# Antibody Fv variants against a bacterial antibiotic biosynthesis monooxygenase

The target was a bacterial antibiotic biosynthesis monooxygenase: MIEAVSKLFAKEDKIEDLISVFKEMVEPTKKEKGYILYEMYQDKDNPSVLIVLEQWESKEDFDAHCSSEHFYRIVPQMLACMDKESEVNICHRVA

The starting Fv, numbered sequentially along each chain, was: VH: QVQLVQSGAEVKKPGASVKVSCKAFGYDFTKYVMHWVRQAPGQGLEWVGWIIPLFGITRYAQKFQGRVTMTRDTSISTAYMELSRLRSDDTAVYYCARLLTLSFRSGLAYWGQGTMVTVSS VL: DIQMTQSPSSVSASVGDRVTIACQASQSISNFLNWYQQRPGKAPQLLIYKASSLHSGVPSRFSGSGSGTDFTLTINSLQPEDFATYYCQQSYTIDWTFGGGTKLEIK

Backbone model:
Amino acid sequence: MIEAVSKLFAKEDKIEDLISVFKEMVEPTKKEKGYILYEMYQDKDNPSVLIVLEQWESKEDFDAHCSSEHFYRIVPQMLACMDKESEVNICHRVA
Amino acid sequence: QVQLVQSGAEVKKPGASVKVSCKAFGYDFTKYVMHWVRQAPGQGLEWVGWIIPLFGITRYAQKFQGRVTMTRDTSISTAYMELSRLRSDDTAVYYCARLLTLSFRSGLAYWGQGTMVTVSS
Amino acid sequence: DIQMTQSPSSVSASVGDRVTIACQASQSISNFLNWYQQRPGKAPQLLIYKASSLHSGVPSRFSGSGSGTDFTLTINSLQPEDFATYYCQQSYTIDWTFGGGTKLEIK
């Protein structure tokens, strides 16, 4: 199982654009083999900070996601909305 | 101007590891996928893999799985490729190269000068 | 993996000649085919992307065509600086592959 928490930093004038582009990713992602969880949350105190939670049954399924048609189409649009390097943590549940 | 400047030539013994660096200038390093391509003396080009610097997501050619690690340090706009358990047939020039656009399927428009890695006993 | 087969492996030609280099993919890659030029001792340079689009600064004597599995690079009226090795490369799948190269030599 792959579990990841990602903190994304949107450009201040591109926050709504980033959210809109991510929403386009969600439905195709839910149809992928090994999909468990794929959601975005916004920090209440800092609207430019967005948190993505992901769960995949296997590394192979995550790798397949990162080579999918929708990943290739949408990730460049997300990158155009971002300010700086994301913080990505590969995790496992402890509580 | 977009520029990629690589670390200097390396001479290694079989079984060792090498880490090649690629420092980027003139663009937002975090947003463009960086590829690594190698070329053995007198041979053709061979794709090694790519990294998305902003996310740290990587993909490696099957033949390098388990021996290659691609990383980056965005604070100094630098990508790295590390190849372990070196063999004599890993002797090659290693290039970093950046995509023309943000699109994954665009061509490699900007190339580093190459880093010669020689593996010999 | 998608295999990319270039032909010929080498060609000898004179300044002013027209040269055609072929590239064949083992399965359809749509139009996601790039062409590179590499002069001796230099890094490769992008010539053509998406089968037929000239990269900025590339002379109009270069052209690319094809889709699916069969692609062609054409160089009209060869110049002295065109003597180099040419590579095709598919960017259709996540695992990129290059052709074996075609060396263009002066006659």

All structures and binding outcomes here were computed, and none was measured in an assay.

## Round 1: heavy-chain Phe55Ser

Heavy-chain Phe55Ser made binding far less likely, by the model. In the parent, this CDR-H2 ring lay against target Leu79, Met82 and Ser86. The variant could not be placed reliably, probably because a small hydroxyl side chain could not cover that largely hydrophobic patch.

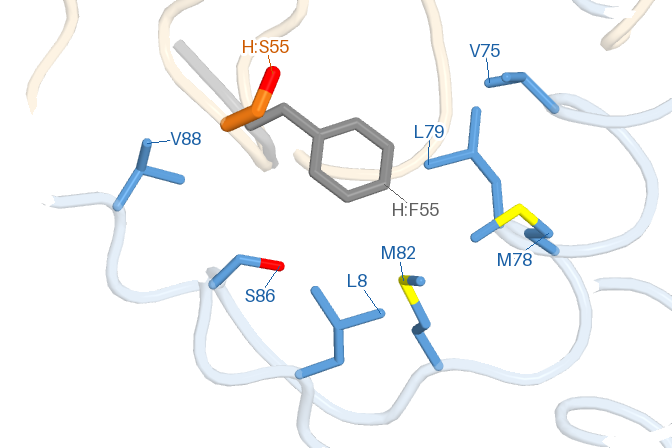
Heavy-chain Phe55Ser overlaid on the parent's pose, with the old side chain gray, the new one orange and target residues, including Leu79, Met82 and Ser86, blue. Only one of the repeated predictions is pictured each time, with dashes for its possible hydrogen bonds; the text counts only contacts that most of the models share.

## Round 2: heavy-chain Leu54Asn

With heavy-chain Leu54Asn, the model judged the Fv far more likely to bind, and this became the parent. The leucine had rested against target Leu79, Met82, Lys84 and Ser86, with a main-chain hydrogen bond to the Ser86 backbone.

Asparagine kept that bond and the Leu79 contact, met target Glu85, and added hydrogen bonds to the Lys84 and Ser86 backbone and the Ser86 side chain. Its amide apparently satisfied polar groups along this target loop that leucine could only cover.

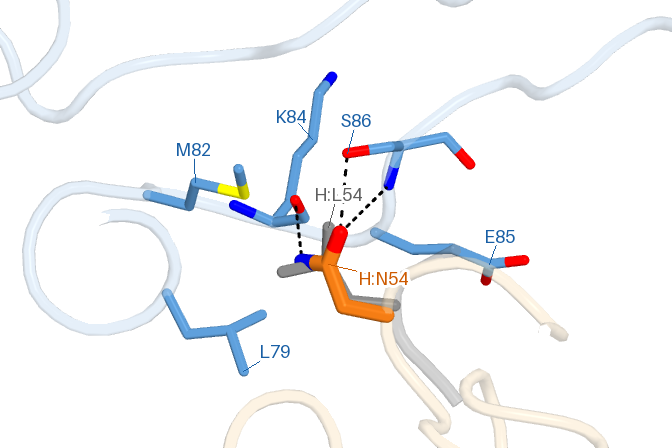
Heavy-chain Leu54Asn beside target Leu79, Lys84, Glu85 and Ser86.

## Round 3: heavy-chain Pro53Arg + Asn54Tyr + Phe104Trp + light-chain Ile94Leu

Heavy-chain Pro53Arg + Asn54Tyr + Phe104Trp + light-chain Ile94Leu was predicted far less likely to bind and was dropped. In the parent, heavy-chain Pro53 grazed target Glu85, heavy-chain Phe104 sat against target Phe71, Tyr72, Val75 and Pro76, and light-chain Ile94 met target Ser67 and Tyr72. No dependable complex emerged. Added bulk and loss of the asparagine's amide were plausible causes, but could not be separated.

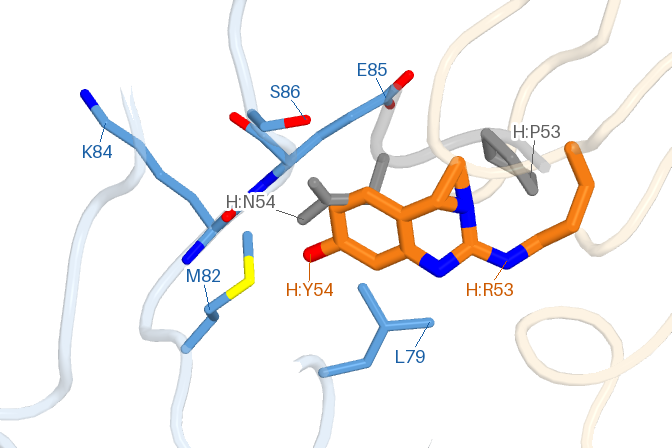
Heavy-chain Asn54Tyr + Pro53Arg near target Lys84, Glu85 and Ser86.

## Round 4: heavy-chain Arg59Asn + Leu102Phe + Phe104Ser + Arg105Asn

Modelled binding became far less likely with heavy-chain Arg59Asn + Leu102Phe + Phe104Ser + Arg105Asn, so the parent stayed. Heavy-chain Arg59 had only brushed target Ser67, while in CDR-H3, Leu102 had covered target Pro76 and Ala80 and Arg105 had formed a salt bridge with target Glu69. The variant's placement was uncertain. Removing both a ring and a charge pair from the helical surface may have been costly.

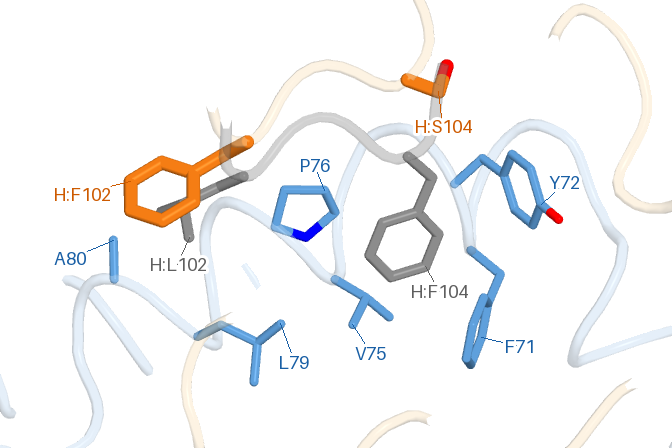
Heavy-chain Phe104Ser + Leu102Phe overlaid on the parent's pose, with target Phe71, Tyr72, Pro76 and Ala80.

## Round 5: light-chain Ile94Ser

Light-chain Ile94Ser was more likely to bind, by the model, and was carried forward. Serine preserved this CDR-L3 position's contacts with target Ser67 and Tyr72 and added a hydrogen bond to Ser67. A small polar residue seemed to suit these hydroxyl-bearing neighbours better than a branched hydrocarbon.

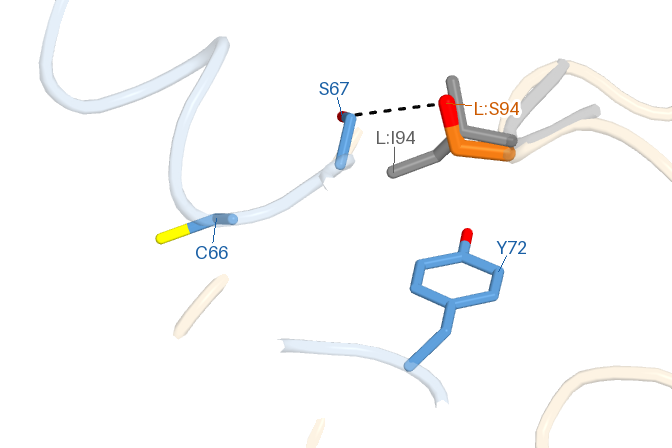
Light-chain Ile94Ser with target Cys66, Ser67 and Tyr72.

## Round 6: heavy-chain Pro53Asn + Leu102Tyr + Phe104Leu + Arg105Ile

The model rated heavy-chain Pro53Asn + Leu102Tyr + Phe104Leu + Arg105Ile far less likely to bind, and it was discarded. In the parent, heavy-chain Pro53 and Arg105 made only glancing contacts, and heavy-chain Leu102 lay against target Ala80. Heavy-chain Phe104 had the broadest footprint, making its lost ring a reasonable suspect, but the variant gave no trustworthy structure to check.

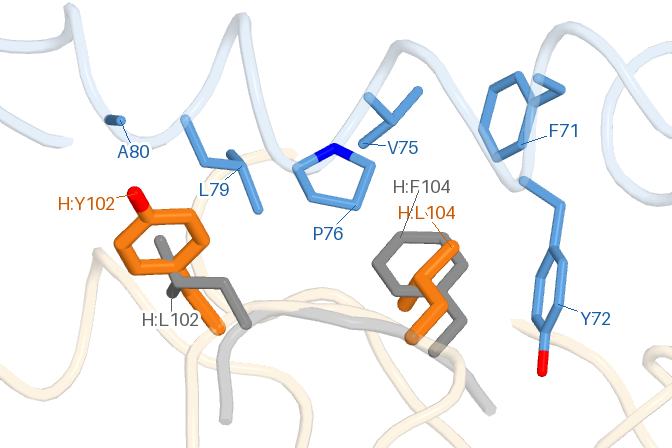
Heavy-chain Phe104Leu + Leu102Tyr near target Phe71, Tyr72, Pro76 and Ala80.

## Round 7: heavy-chain Thr30Glu + Ile57Pro + Arg105Lys + light-chain Ser94Gly

Heavy-chain Thr30Glu + Ile57Pro + Arg105Lys + light-chain Ser94Gly left predicted binding far less likely, and the parent stood. With no reliable complex, only the old contacts offered clues. Glutamate might have repelled target Glu85, which the threonine had touched. Proline might have distorted CDR-H2 where isoleucine met target Cys66 and Phe71, and glycine removed the hydroxyl beside target Ser67. The arginine had merely skimmed target Tyr72.

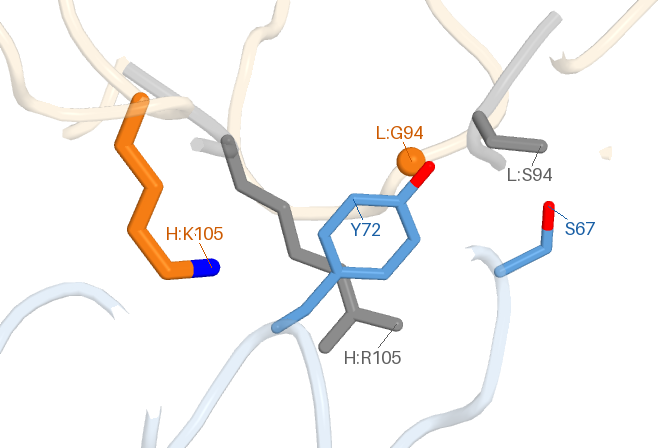
Light-chain Ser94Gly + heavy-chain Arg105Lys with target Ser67 and Tyr72.

## Round 8: heavy-chain Thr30Ile

Heavy-chain Thr30Ile left the computed likelihood of binding essentially unchanged and was not kept. This CDR-H1 residue's contact moved from target Glu85 to Lys84. Heavy-chain Lys31 gained contact with target Ala80 but lost its hydrogen bond to the Met82 backbone, and light-chain Ser94 lost its bond to target Ser67. The gains and losses appeared to cancel.

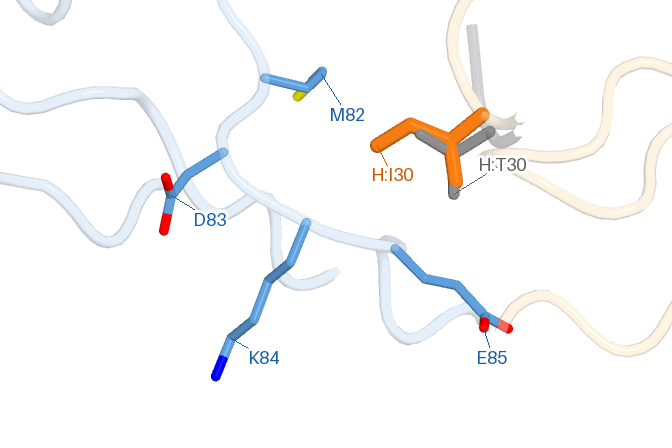
Heavy-chain Thr30Ile beside target Met82, Asp83, Lys84 and Glu85.

## Round 9: heavy-chain Phe55Asn

By the model, heavy-chain Phe55Asn was far less likely to bind, so phenylalanine stayed. The parent's ring contacted target Leu8, Leu79, Met82, Ser86 and Val88, whereas the variant found no convincing position. As with serine, a smaller polar residue was probably a poor match for this greasy surface, even though asparagine had suited the position next door.

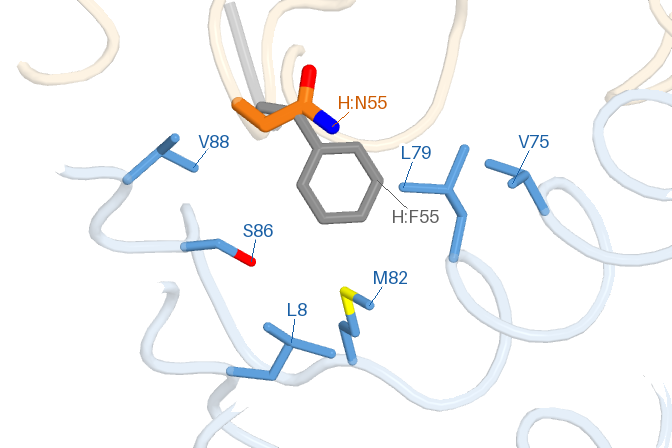
Heavy-chain Phe55Asn overlaid on the parent's pose, with target Leu8, Leu79, Met82 and Val88.

## Round 10: heavy-chain Arg59Lys

Heavy-chain Arg59Lys was predicted about as likely to bind as the parent, which was retained. Arginine's hydrogen bond to target Ser67 gave way to a faint contact, and heavy-chain Thr30 lost its contact with target Glu85. Neither interaction seemed essential, at least with the positive charge preserved.

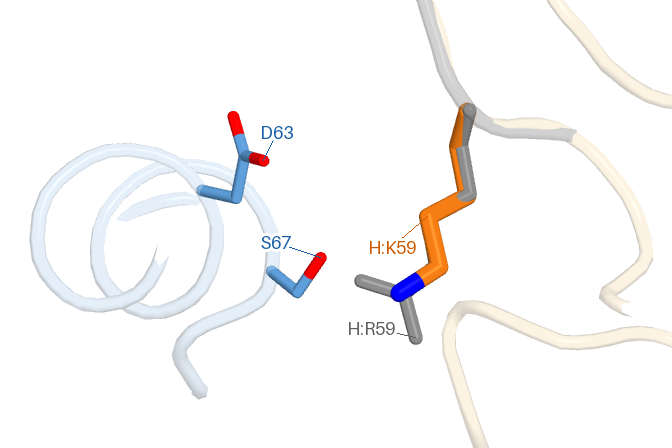
Heavy-chain Arg59Lys with target Asp63 and Ser67.

## Round 11: heavy-chain Asp28Thr + Thr30Ile + Ser103Asp + Ser106Thr

Heavy-chain Asp28Thr + Thr30Ile + Ser103Asp + Ser106Thr made binding more likely in the model and became the parent. Heavy-chain Thr28 just reached target Asp83, and heavy-chain Ile30 lay against target Asp83 and Lys84 in place of Glu85. Neither new CDR-H3 residue made a lasting contact.

Heavy-chain Lys31 traded its contacts with target Leu79 and Met82 for a hydrogen bond to the Ala80 backbone and a salt bridge with Asp83. Removing a negative charge near that target aspartate may have helped. Still, no single change could be credited, and Thr30Ile alone had been neutral.

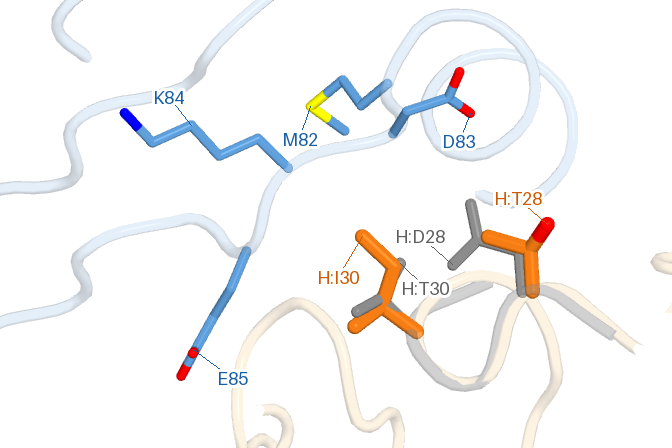
Heavy-chain Thr30Ile + Asp28Thr beside target Asp83, Lys84 and Glu85.

## Round 12: heavy-chain Thr28Lys

Heavy-chain Thr28Lys made no appreciable difference to predicted binding and was not adopted. Lysine turned a marginal contact with target Asp83 into close packing and a salt bridge. The contacts did not explain the flat result, though charge pairs often only repay the cost of shedding water.

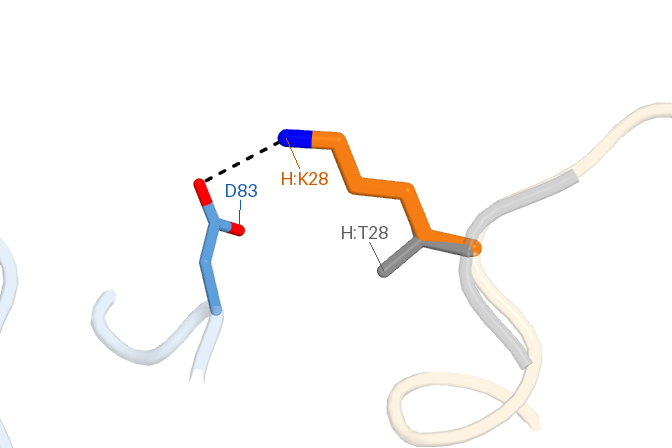
Heavy-chain Thr28Lys with target Asp83.

## Round 13: heavy-chain Lys31Ala + Phe104Tyr + light-chain Thr93Ala + Ser94Asp

Heavy-chain Lys31Ala + Phe104Tyr + light-chain Thr93Ala + Ser94Asp came out far less likely to bind, by the model, and was set aside. Heavy-chain Ala31 lacked the lysine's bonds to target Ala80 and Asp83, although it also removed a like charge near target Lys11. Heavy-chain Tyr104 held only target Tyr72, losing Phe71, Val75, Pro76 and Leu79, perhaps because its hydroxyl fitted poorly there.

Light-chain Asp94 scarcely reached target Ser67 and Tyr72, and light-chain position 93 made no steady contact either way. The losses were too widespread to blame on one change.

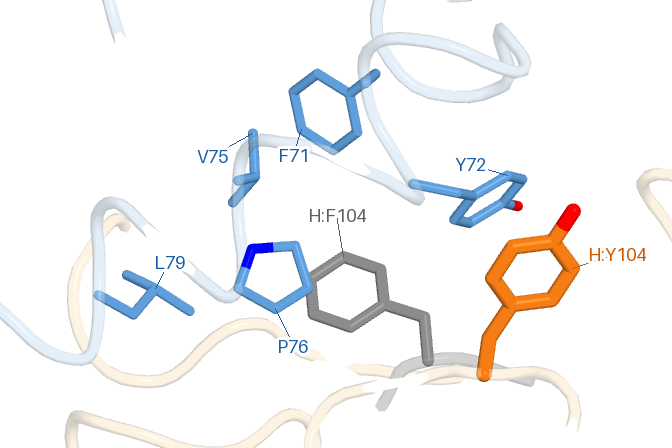
Heavy-chain Phe104Tyr with target Phe71, Tyr72, Val75, Pro76 and Leu79.

## Round 14: heavy-chain Phe104Ile

On its own, heavy-chain Phe104Ile made modelled binding far less likely, and the parent remained. Isoleucine still met target Phe71, Tyr72, Val75 and Pro76, but no longer Leu79. Heavy-chain Arg59 also lost its packing against target Ser67, as did light-chain Ser94 against target Tyr72. Hydrophobicity alone seemed insufficient without the ring's reach and flat face.

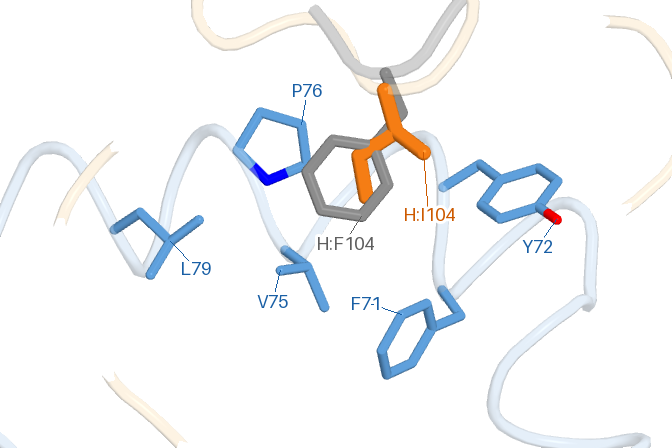
Heavy-chain Phe104Ile with target Phe71, Tyr72, Val75, Pro76 and Leu79.

## Round 15: heavy-chain Asn54Tyr

The model found heavy-chain Asn54Tyr less likely to bind, so asparagine stayed. Tyrosine touched more of the target loop and hydrogen-bonded to the backbone of target Phe9 and Lys84, but kept only part of the bonding to Ser86. Heavy-chain Ile52 and Phe55 lost target Leu79, and heavy-chain Lys31 lost its bond to target Ala80. The larger ring probably gained its contacts at its neighbours' expense.

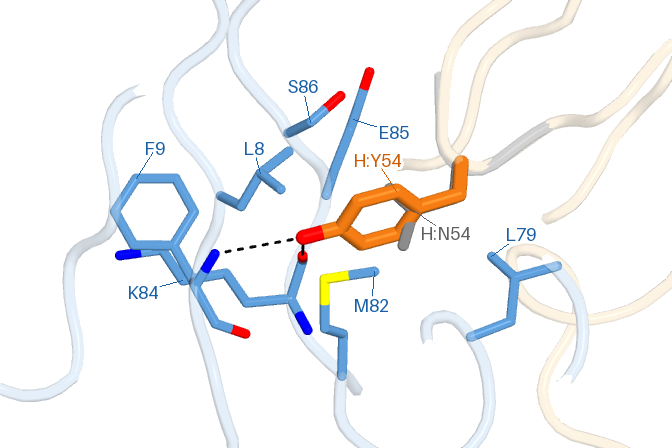
Heavy-chain Asn54Tyr near target Phe9, Leu79, Lys84 and Ser86.

## Heavy-chain Asp28Thr + Thr30Ile + Leu54Asn + Ser103Asp + Ser106Thr + light-chain Ile94Ser

The best design came from round 11 and carried the changes from rounds 2 and 5. Its interface was predicted with confidence, and by the model it was far more likely to bind than the starting Fv.

Its sequence was: VH: QVQLVQSGAEVKKPGASVKVSCKAFGYTFIKYVMHWVRQAPGQGLEWVGWIIPNFGITRYAQKFQGRVTMTRDTSISTAYMELSRLRSDDTAVYYCARLLTLDFRTGLAYWGQGTMVTVSS VL: DIQMTQSPSSVSASVGDRVTIACQASQSISNFLNWYQQRPGKAPQLLIYKASSLHSGVPSRFSGSGSGTDFTLTINSLQPEDFATYYCQQSYTSDWTFGGGTKLEIK

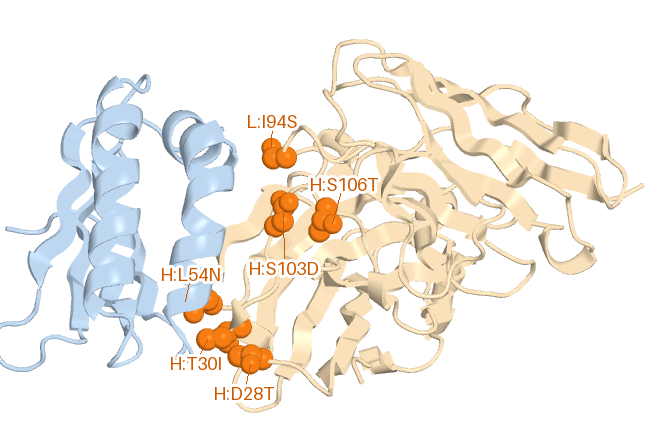
The whole final complex, with the target pale blue, the binder pale orange and side chains that differ from the start as orange spheres.

## What the predictions favored

The predictions favored phenylalanine at heavy-chain 55, against target Leu79, Met82 and Val88, and at heavy-chain 104, along the helical surface from target Phe71 to Leu79. They preferred a compact amide at heavy-chain 54, bonded to target Lys84 and Ser86, and serine at light-chain 94, although its hydrogen bond did not persist.

Around this core, heavy-chain Lys31 paired with target Asp83, and heavy-chain framework residues Arg72 and Thr74 engaged target Glu85, but none was tested alone. Heavy-chain 28, 30 and 59 tolerated the single changes tried.

The predictions argued against small polar residues at heavy-chain 55, leucine or tyrosine at 54, and isoleucine at 104. Every combination that replaced heavy-chain Phe104 was also computed to be far less likely to bind.